Scientist: The target is vitellogenin-1 from Caenorhabditis elegans, possibly just one domain of it, and the binder is an antibody Fv.

Target sequence: SVCKVQKNQIRTFDDVLYNTPLTTCYSLIAKDCSEEPTFAVLSKKTEKNSEEMIIKVIRGEQEIVAQLQNEEIRVKVDGKKILSEDYSAHQIERLGESDIVIELPEGEVRFDGYTIKTQLPSYSRKNQLCGLCGNNDDESTNEFYTSDNTETKDIEEFHRSYLLKNEECE

Starting binder: VH: EVQLVQSGAEVKKPGSSVKVSCKASGGTFSTYVISWVRQAPGQGLEWMGVIYPIFGKANYAQKFQGRVTITADESTSTAYMELSSLRSEDTAVYYCARGPNYRTTFDYWGQGTLVTVSS VL: NFMLTQPHSVSESPGKTVTISCTRSSGSIASDYVQWYQQRPGSAPTTVIYEDYQRPSGVPDRFSGSIDSSSNSASLTISGLKTEDEADYYCQSYDSSNHYWVFGGGTKLTVL

Modelled complex:
């Protein structure tokens, strides 16, 4: 299953397409919501009217932050910038100057500054995923579950429940 | 501007409980690790426990297991530490501290909350 | 679990150099990052060294950290000692195997 985020649109793991403009605040894209969480994927816009994003991947006890800078992907692991020759030591693969793959425990995240593709095996963590990418339950209805696991048909309520606001972002 | 603002000083009786708050500003609250550290008068720093709000997961130092509960409220960007069955040796200044992950430093510290346990 | 051992106190004259040691009891000092905190009386601790060697913005370059694998210890070195450096200093590391933060016992630095 693949969830794709680009151009203010999300195609969920369950193949539901909807418009949701990301902001300069982080939003939860996909998270392992099981009793033993293994990863979280978050994203925000670099600027209010940009399609360019910053991605944060929390993987076990590591934090990986990536963004496009001067047409080249720049990666920090646990707050420290790393060079592309060290990517493999951190389970990161460089596919091009602006294109990387970050390994997850049972999948991967591909990122190029403008598109986030989160790929998980079929039925992996079925009904135990949460976030803007949905729960991967093989149902492509218009039903969405907010962060407190409440069903809603309001896309704005759904998006708002995964928005991580603070005083320094929109 | 990163700030951690803690609740005010408290005086408690032995056997009671105390709940100290730590309101965080700056950055994205749930993506930071929040720890609680105490310091008895004239003594060193003692780690009590930690929470990682994005996962809702708390871990406690063995010494405090069963007496301490650490929680977080994302909507108010506030972490809480509750210590029960208080004794006189629990008299200390209690600090919250924030870092980007488990492996790195306590980047920012709260101002401290004095808890005095006396009969 | 491991312990971090520091001398109880050190003293030195203004303008001189002092080194505060932090010895790890088990496992390698190099396995996990070491941080150093300064605490003045009545104040919260502040970071002077993080990730073994790094200084936060605003910390003078006369503060430096080092790791010595042969003695299984970390050190905080303060050169050009000033009276305002008089404080308690704590080393700290993280036990990744047990998800546990370990502080040294603290060192009182007196500037005579």

What is the site like?

Colleague: Its strands carry Leu42, Lys56 and Ile58, bordered by loops rich in acidic residues. These structures and outcomes all come from prediction, with no binding measured. Numbering is sequential along each chain. Binder residues are labelled heavy or light, and the rest are the target's.

Scientist: What do heavy Phe55Trp, heavy Pro100Asn and light His99Lys do together?

Colleague: Heavy Phe55 nestles among Lys31, Pro37, Phe39, Ala40 and Ile58, heavy Pro100 grazes Glu63, and light His99 hydrogen-bonds to Glu61. Predicted affinity decreases sharply. No reliable pose emerges, so the new contacts are unknown. Tryptophan may overfill the phenylalanine's niche, but any of the changes could be responsible.

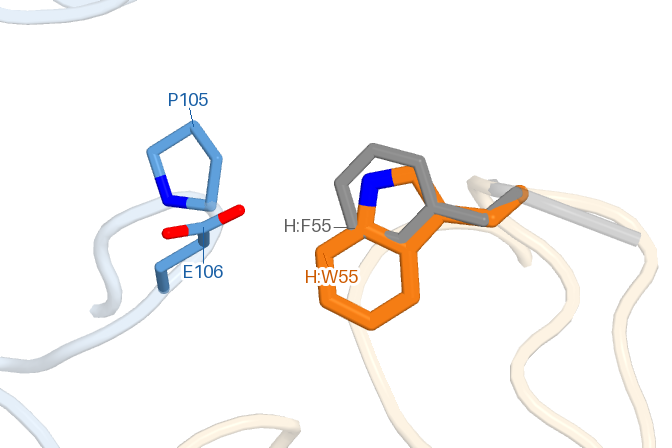
Heavy Phe55Trp near target Pro105 and Glu106 (blue), with the old side chain gray, the new one orange and the old binder overlaid on the new pose. The close-ups each come from a single predicted structure, whose polar contacts are dashed; some don't hold up in repeat predictions, and the text doesn't count them.

Scientist: What about heavy Tyr52Ile with heavy Thr105Tyr?

Colleague: Heavy Tyr52 rests against Ile58, while heavy Thr105 has no stable contact. The pair is computed to be unfavorable, so the start remains the reference. The binder's placement is too uncertain to show why.

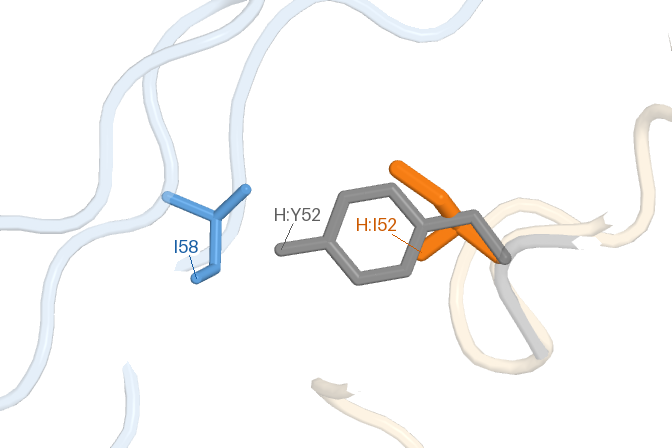
Heavy Tyr52Ile beside target Ile58.

Scientist: And heavy Gly27Lys, Tyr52Arg, Gly99Ser and Thr105Ala?

Colleague: The heavy Gly27 backbone hydrogen-bonds to Asn166 and Glu168, heavy Tyr52 meets Ile58, and the other two lack steady contacts. This set is predicted to boost binding greatly and becomes the reference. The pose shifts: heavy Lys27 lies against Leu164 and bonds backbone to backbone with Lys165, heavy Arg52 keeps the Ile58 contact, and heavy Thr31 reaches Leu42 and Ile58. Better hydrophobic packing may explain the gain, though no single change can be credited.

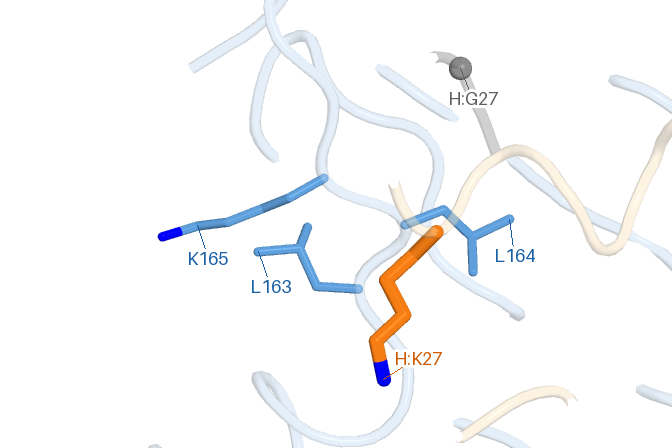
Heavy Gly27Lys with target Leu163, Leu164 and Lys165, the old binder overlaid on the new pose.

Scientist: Suppose heavy Lys27Gly comes with light Ser96Arg?

Colleague: Heavy Lys27 touches Leu164 and Lys165, whereas light Ser96 has no regular partner. Predicted affinity holds about level, and the reference stays. Heavy Gly27 bonds to Asn166 through its backbone and nearby backbone bonds form to Glu167 and Glu168, perhaps compensating. Light Arg96 finds no steady contact.

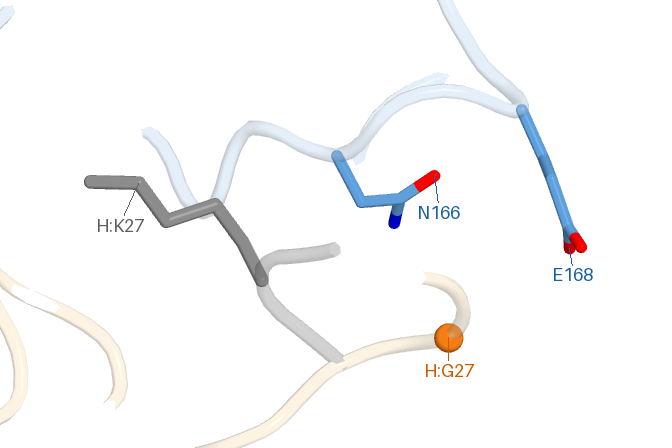
Heavy Lys27Gly with target Asn166 and Glu168, the old binder overlaid on the new pose.

Scientist: How does heavy Lys27Gly fare with heavy Pro100Arg?

Colleague: The lysine has those same contacts, and the proline only brushes Glu63. This design is predicted to diminish binding and is dropped. Heavy Arg100 forms a salt bridge with Glu63 and touches Asp78, but heavy Asn101 loses its hydrogen bond to the Asp78 backbone. Removing proline may disturb the loop by more than the bridge repays.

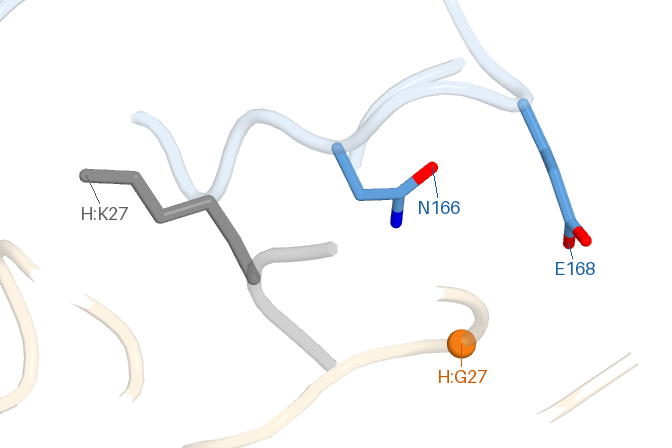
Heavy Lys27Gly near target Asn166 and Glu168, with the old binder superimposed on the new pose.

Scientist: What of heavy Lys27Gly, Thr31Ile and Lys57Arg?

Colleague: Heavy Lys27 meets Leu164 and Lys165, heavy Thr31 meets Leu42 and Ile58, and heavy Lys57 forms a salt bridge with Glu36. The combination is computed to be neutral and is not kept. The isoleucine contacts Lys56 and Ile58, the arginine touches Glu36 without bridging, and the glycine skims Asn166. Small gains and losses may cancel.

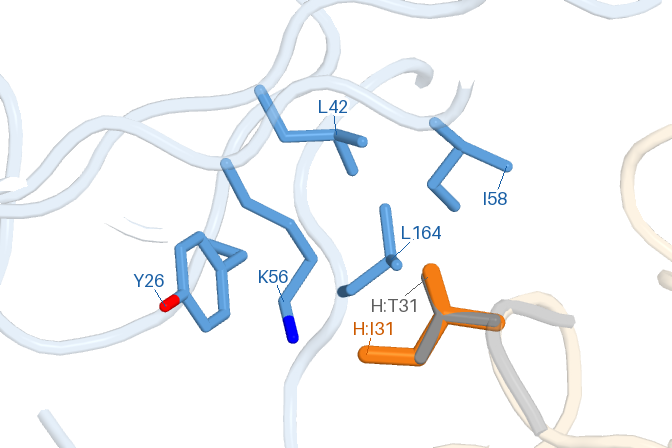
Heavy Thr31Ile among target Tyr26, Leu42, Lys56, Ile58 and Leu164.

Scientist: And heavy Lys27Gly with heavy Thr28Tyr and light His99Arg?

Colleague: Beside the lysine, heavy Thr28 lies against Leu164 and Asn166, while light His99 hydrogen-bonds to Glu61. Predicted affinity increases greatly, making this the reference. Heavy Tyr28 spreads over Tyr26, Leu164 and Asn166, hydrogen-bonding to Asn166 and the Tyr26 backbone. Light Arg99 forms a salt bridge with Glu61, and heavy Gly27 makes only glancing contact. Tyrosine plausibly suits this mixed surface by offering both a broad ring and a hydroxyl, though its effect is not isolated.

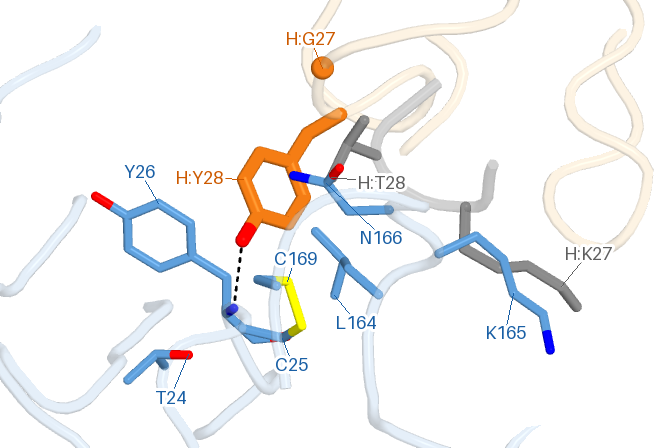
Heavy Thr28Tyr and Lys27Gly with target Tyr26, Leu164, Lys165 and Asn166.

Scientist: What does heavy Phe55Met do alone?

Colleague: The ring sits against Pro37, Phe39, Ala40 and Ile58. Predicted binding is essentially unchanged, so phenylalanine stays. Methionine contacts Pro37, Thr38, Phe39 and Ile58, suggesting that a flexible nonpolar side chain can fill much the same space.

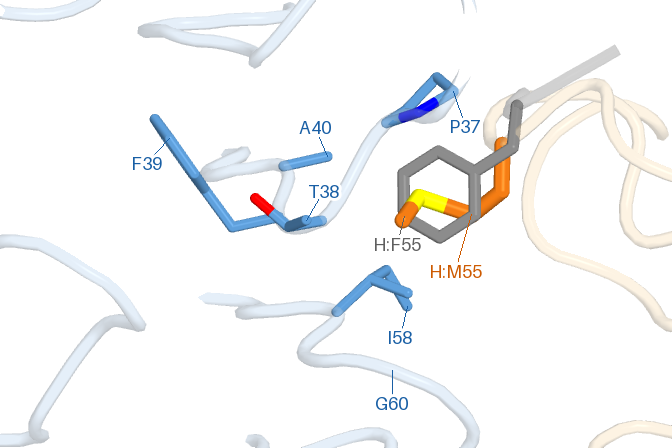
Heavy Phe55Met among target Pro37, Thr38, Phe39, Ala40 and Ile58.

Scientist: How about heavy Ala105Pro with light Tyr100Gly?

Colleague: Neither old residue touches the target consistently. The computed effect is negligible, and the reference stands. Neither replacement makes steady contact either, which may explain the tolerance, although light Arg99 loses its bridge to Glu61.

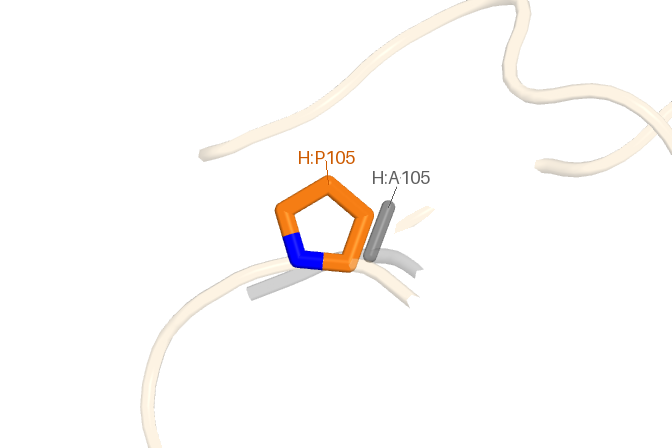
Heavy Ala105Pro, with no target residue near enough to draw.

Scientist: And heavy Pro100Glu with light Arg99His?

Colleague: The proline now has no stable contact, and the arginine pairs with Glu61. Predicted affinity scarcely moves, so neither change is kept. Histidine hydrogen-bonds to Glu61, possibly an adequate substitute. Heavy Glu100 grazes Glu63, and heavy Arg103 gains a salt bridge to Asp78 as light Glu51 loses one to Lys80.

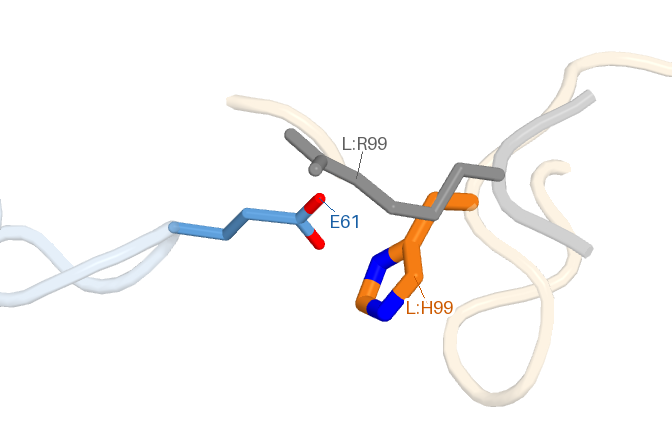
Light Arg99His beside target Glu61.

Scientist: What if light Arg99His accompanies heavy Tyr108Ser and light Tyr53Asn?

Colleague: Only the arginine has a steady partner, Glu61. This is computed to be neutral too, leaving the reference in place. Histidine again hydrogen-bonds to Glu61, so a salt bridge there appears optional.

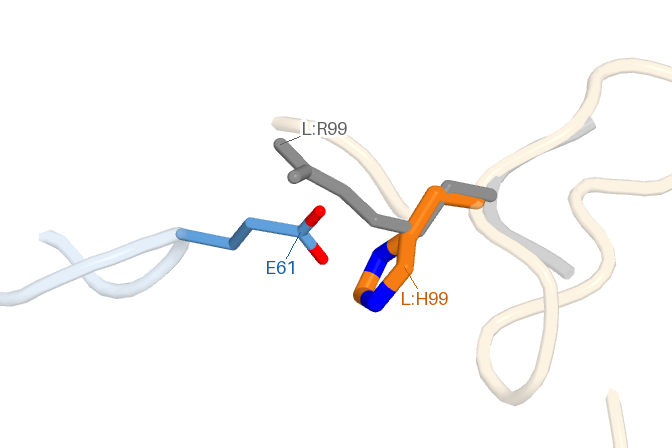
Light Arg99His with target Glu61.

Scientist: What comes of heavy Thr31Leu with light Tyr100Gly?

Colleague: Heavy Thr31 touches Ile58, while the tyrosine has no lasting contact. The pair is computed to be slightly favorable and becomes the reference. Heavy Leu31 spans Leu42, Lys56 and Leu164, and the glycine has no steady partner. Leucine's added nonpolar surface is the likelier cause, since light Tyr100Gly also appears in a neutral design.

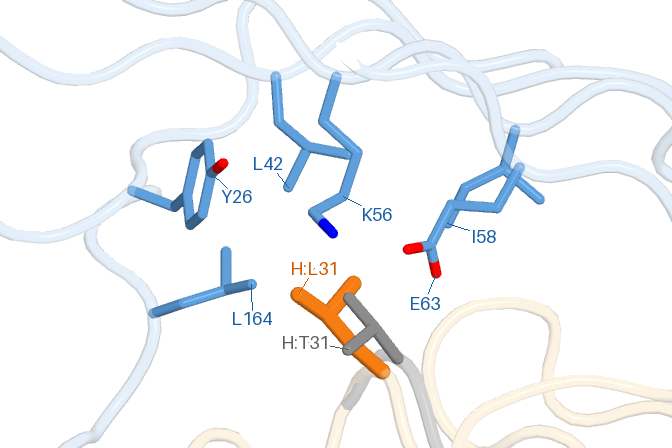
Heavy Thr31Leu among target Leu42, Lys56, Ile58 and Leu164.

Scientist: And heavy Leu31Trp, heavy Ile54Asp and light Arg99Lys?

Colleague: The leucine has the contacts just described. Heavy Ile54 touches Leu42 and hydrogen-bonds through its backbone to Lys31, and light Arg99 lies against Glu61. These changes are predicted to diminish binding severely and are discarded. Without a trustworthy pose, crowding by tryptophan or an unwelcome charge beside Leu42 are only guesses.

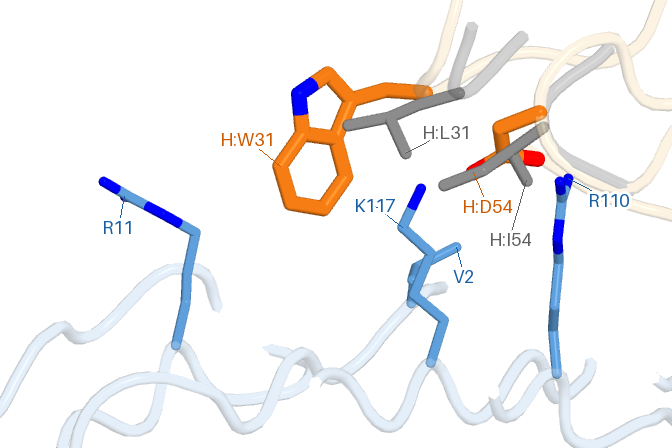
Heavy Leu31Trp and Ile54Asp near target Val2, Arg11, Arg110 and Lys117, the old binder overlaid on the new pose.

Scientist: What does heavy Phe55Tyr do?

Colleague: The phenylalanine contacts Lys31, Pro37, Phe39, Ala40 and Ile58. Predicted affinity decreases, so the reference stays. Tyrosine gains a hydrogen bond to the Gly60 backbone but leaves Lys31 and Ala40. Accommodating the hydroxyl probably costs more in packing than the bond returns.

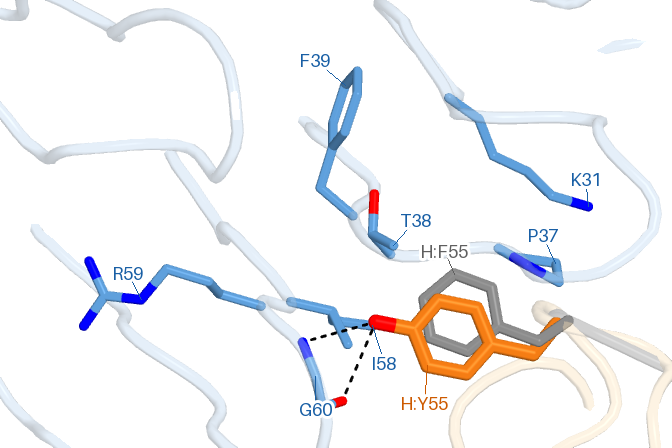
Heavy Phe55Tyr among target Lys31, Pro37, Phe39, Ile58 and Gly60.

Scientist: Which design is best overall?

Colleague: It carries heavy Thr28Tyr, Thr31Leu, Tyr52Arg, Gly99Ser and Thr105Ala, plus light His99Arg and Tyr100Gly. Its predicted affinity is far above the start's, and its interface is modelled with confidence.

Final binder: VH: EVQLVQSGAEVKKPGSSVKVSCKASGGYFSLYVISWVRQAPGQGLEWMGVIRPIFGKANYAQKFQGRVTITADESTSTAYMELSSLRSEDTAVYYCARSPNYRTAFDYWGQGTLVTVSS VL: NFMLTQPHSVSESPGKTVTISCTRSSGSIASDYVQWYQQRPGSAPTTVIYEDYQRPSGVPDRFSGSIDSSSNSASLTISGLKTEDEADYYCQSYDSSNRGWVFGGGTKLTVL

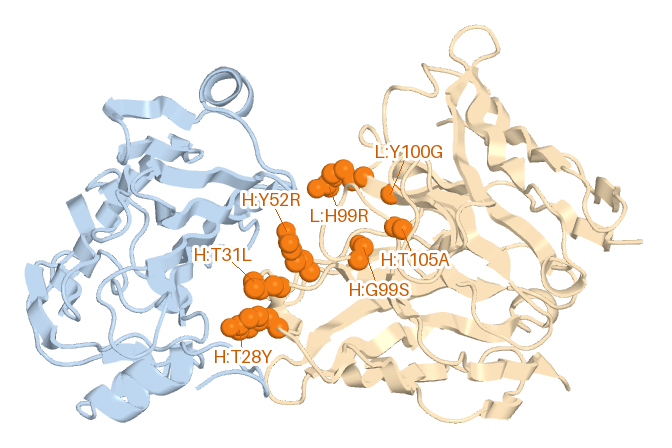
The final complex, target pale blue and binder pale orange, with side chains that differ from the start as orange spheres.

Scientist: So what does this target want from a binder?

Colleague: The predictions favor well-fitted nonpolar contacts with polar partners around them. That means tyrosine at heavy 28 against Tyr26, Leu164 and Asn166, leucine by a small margin at heavy 31, and isoleucine retained at heavy 54 beside Leu42. At heavy 55 they favor phenylalanine or methionine over tyrosine.

Around this core, the best model pairs heavy Arg52 with Glu63, heavy Lys57 with Glu36 and light Glu51 with Lys80. Heavy Asn101 and Arg103 meet Asp78, and Glu61 accepts arginine or histidine at light 99.

They disfavor designs with tryptophan at heavy 31 or 55, aspartate at heavy 54, isoleucine at heavy 52, arginine at heavy 100 or lysine at light 99, though each appears only alongside other changes. An added hydrogen bond or salt bridge does not by itself raise predicted affinity, and the surrounding fit seems to matter more.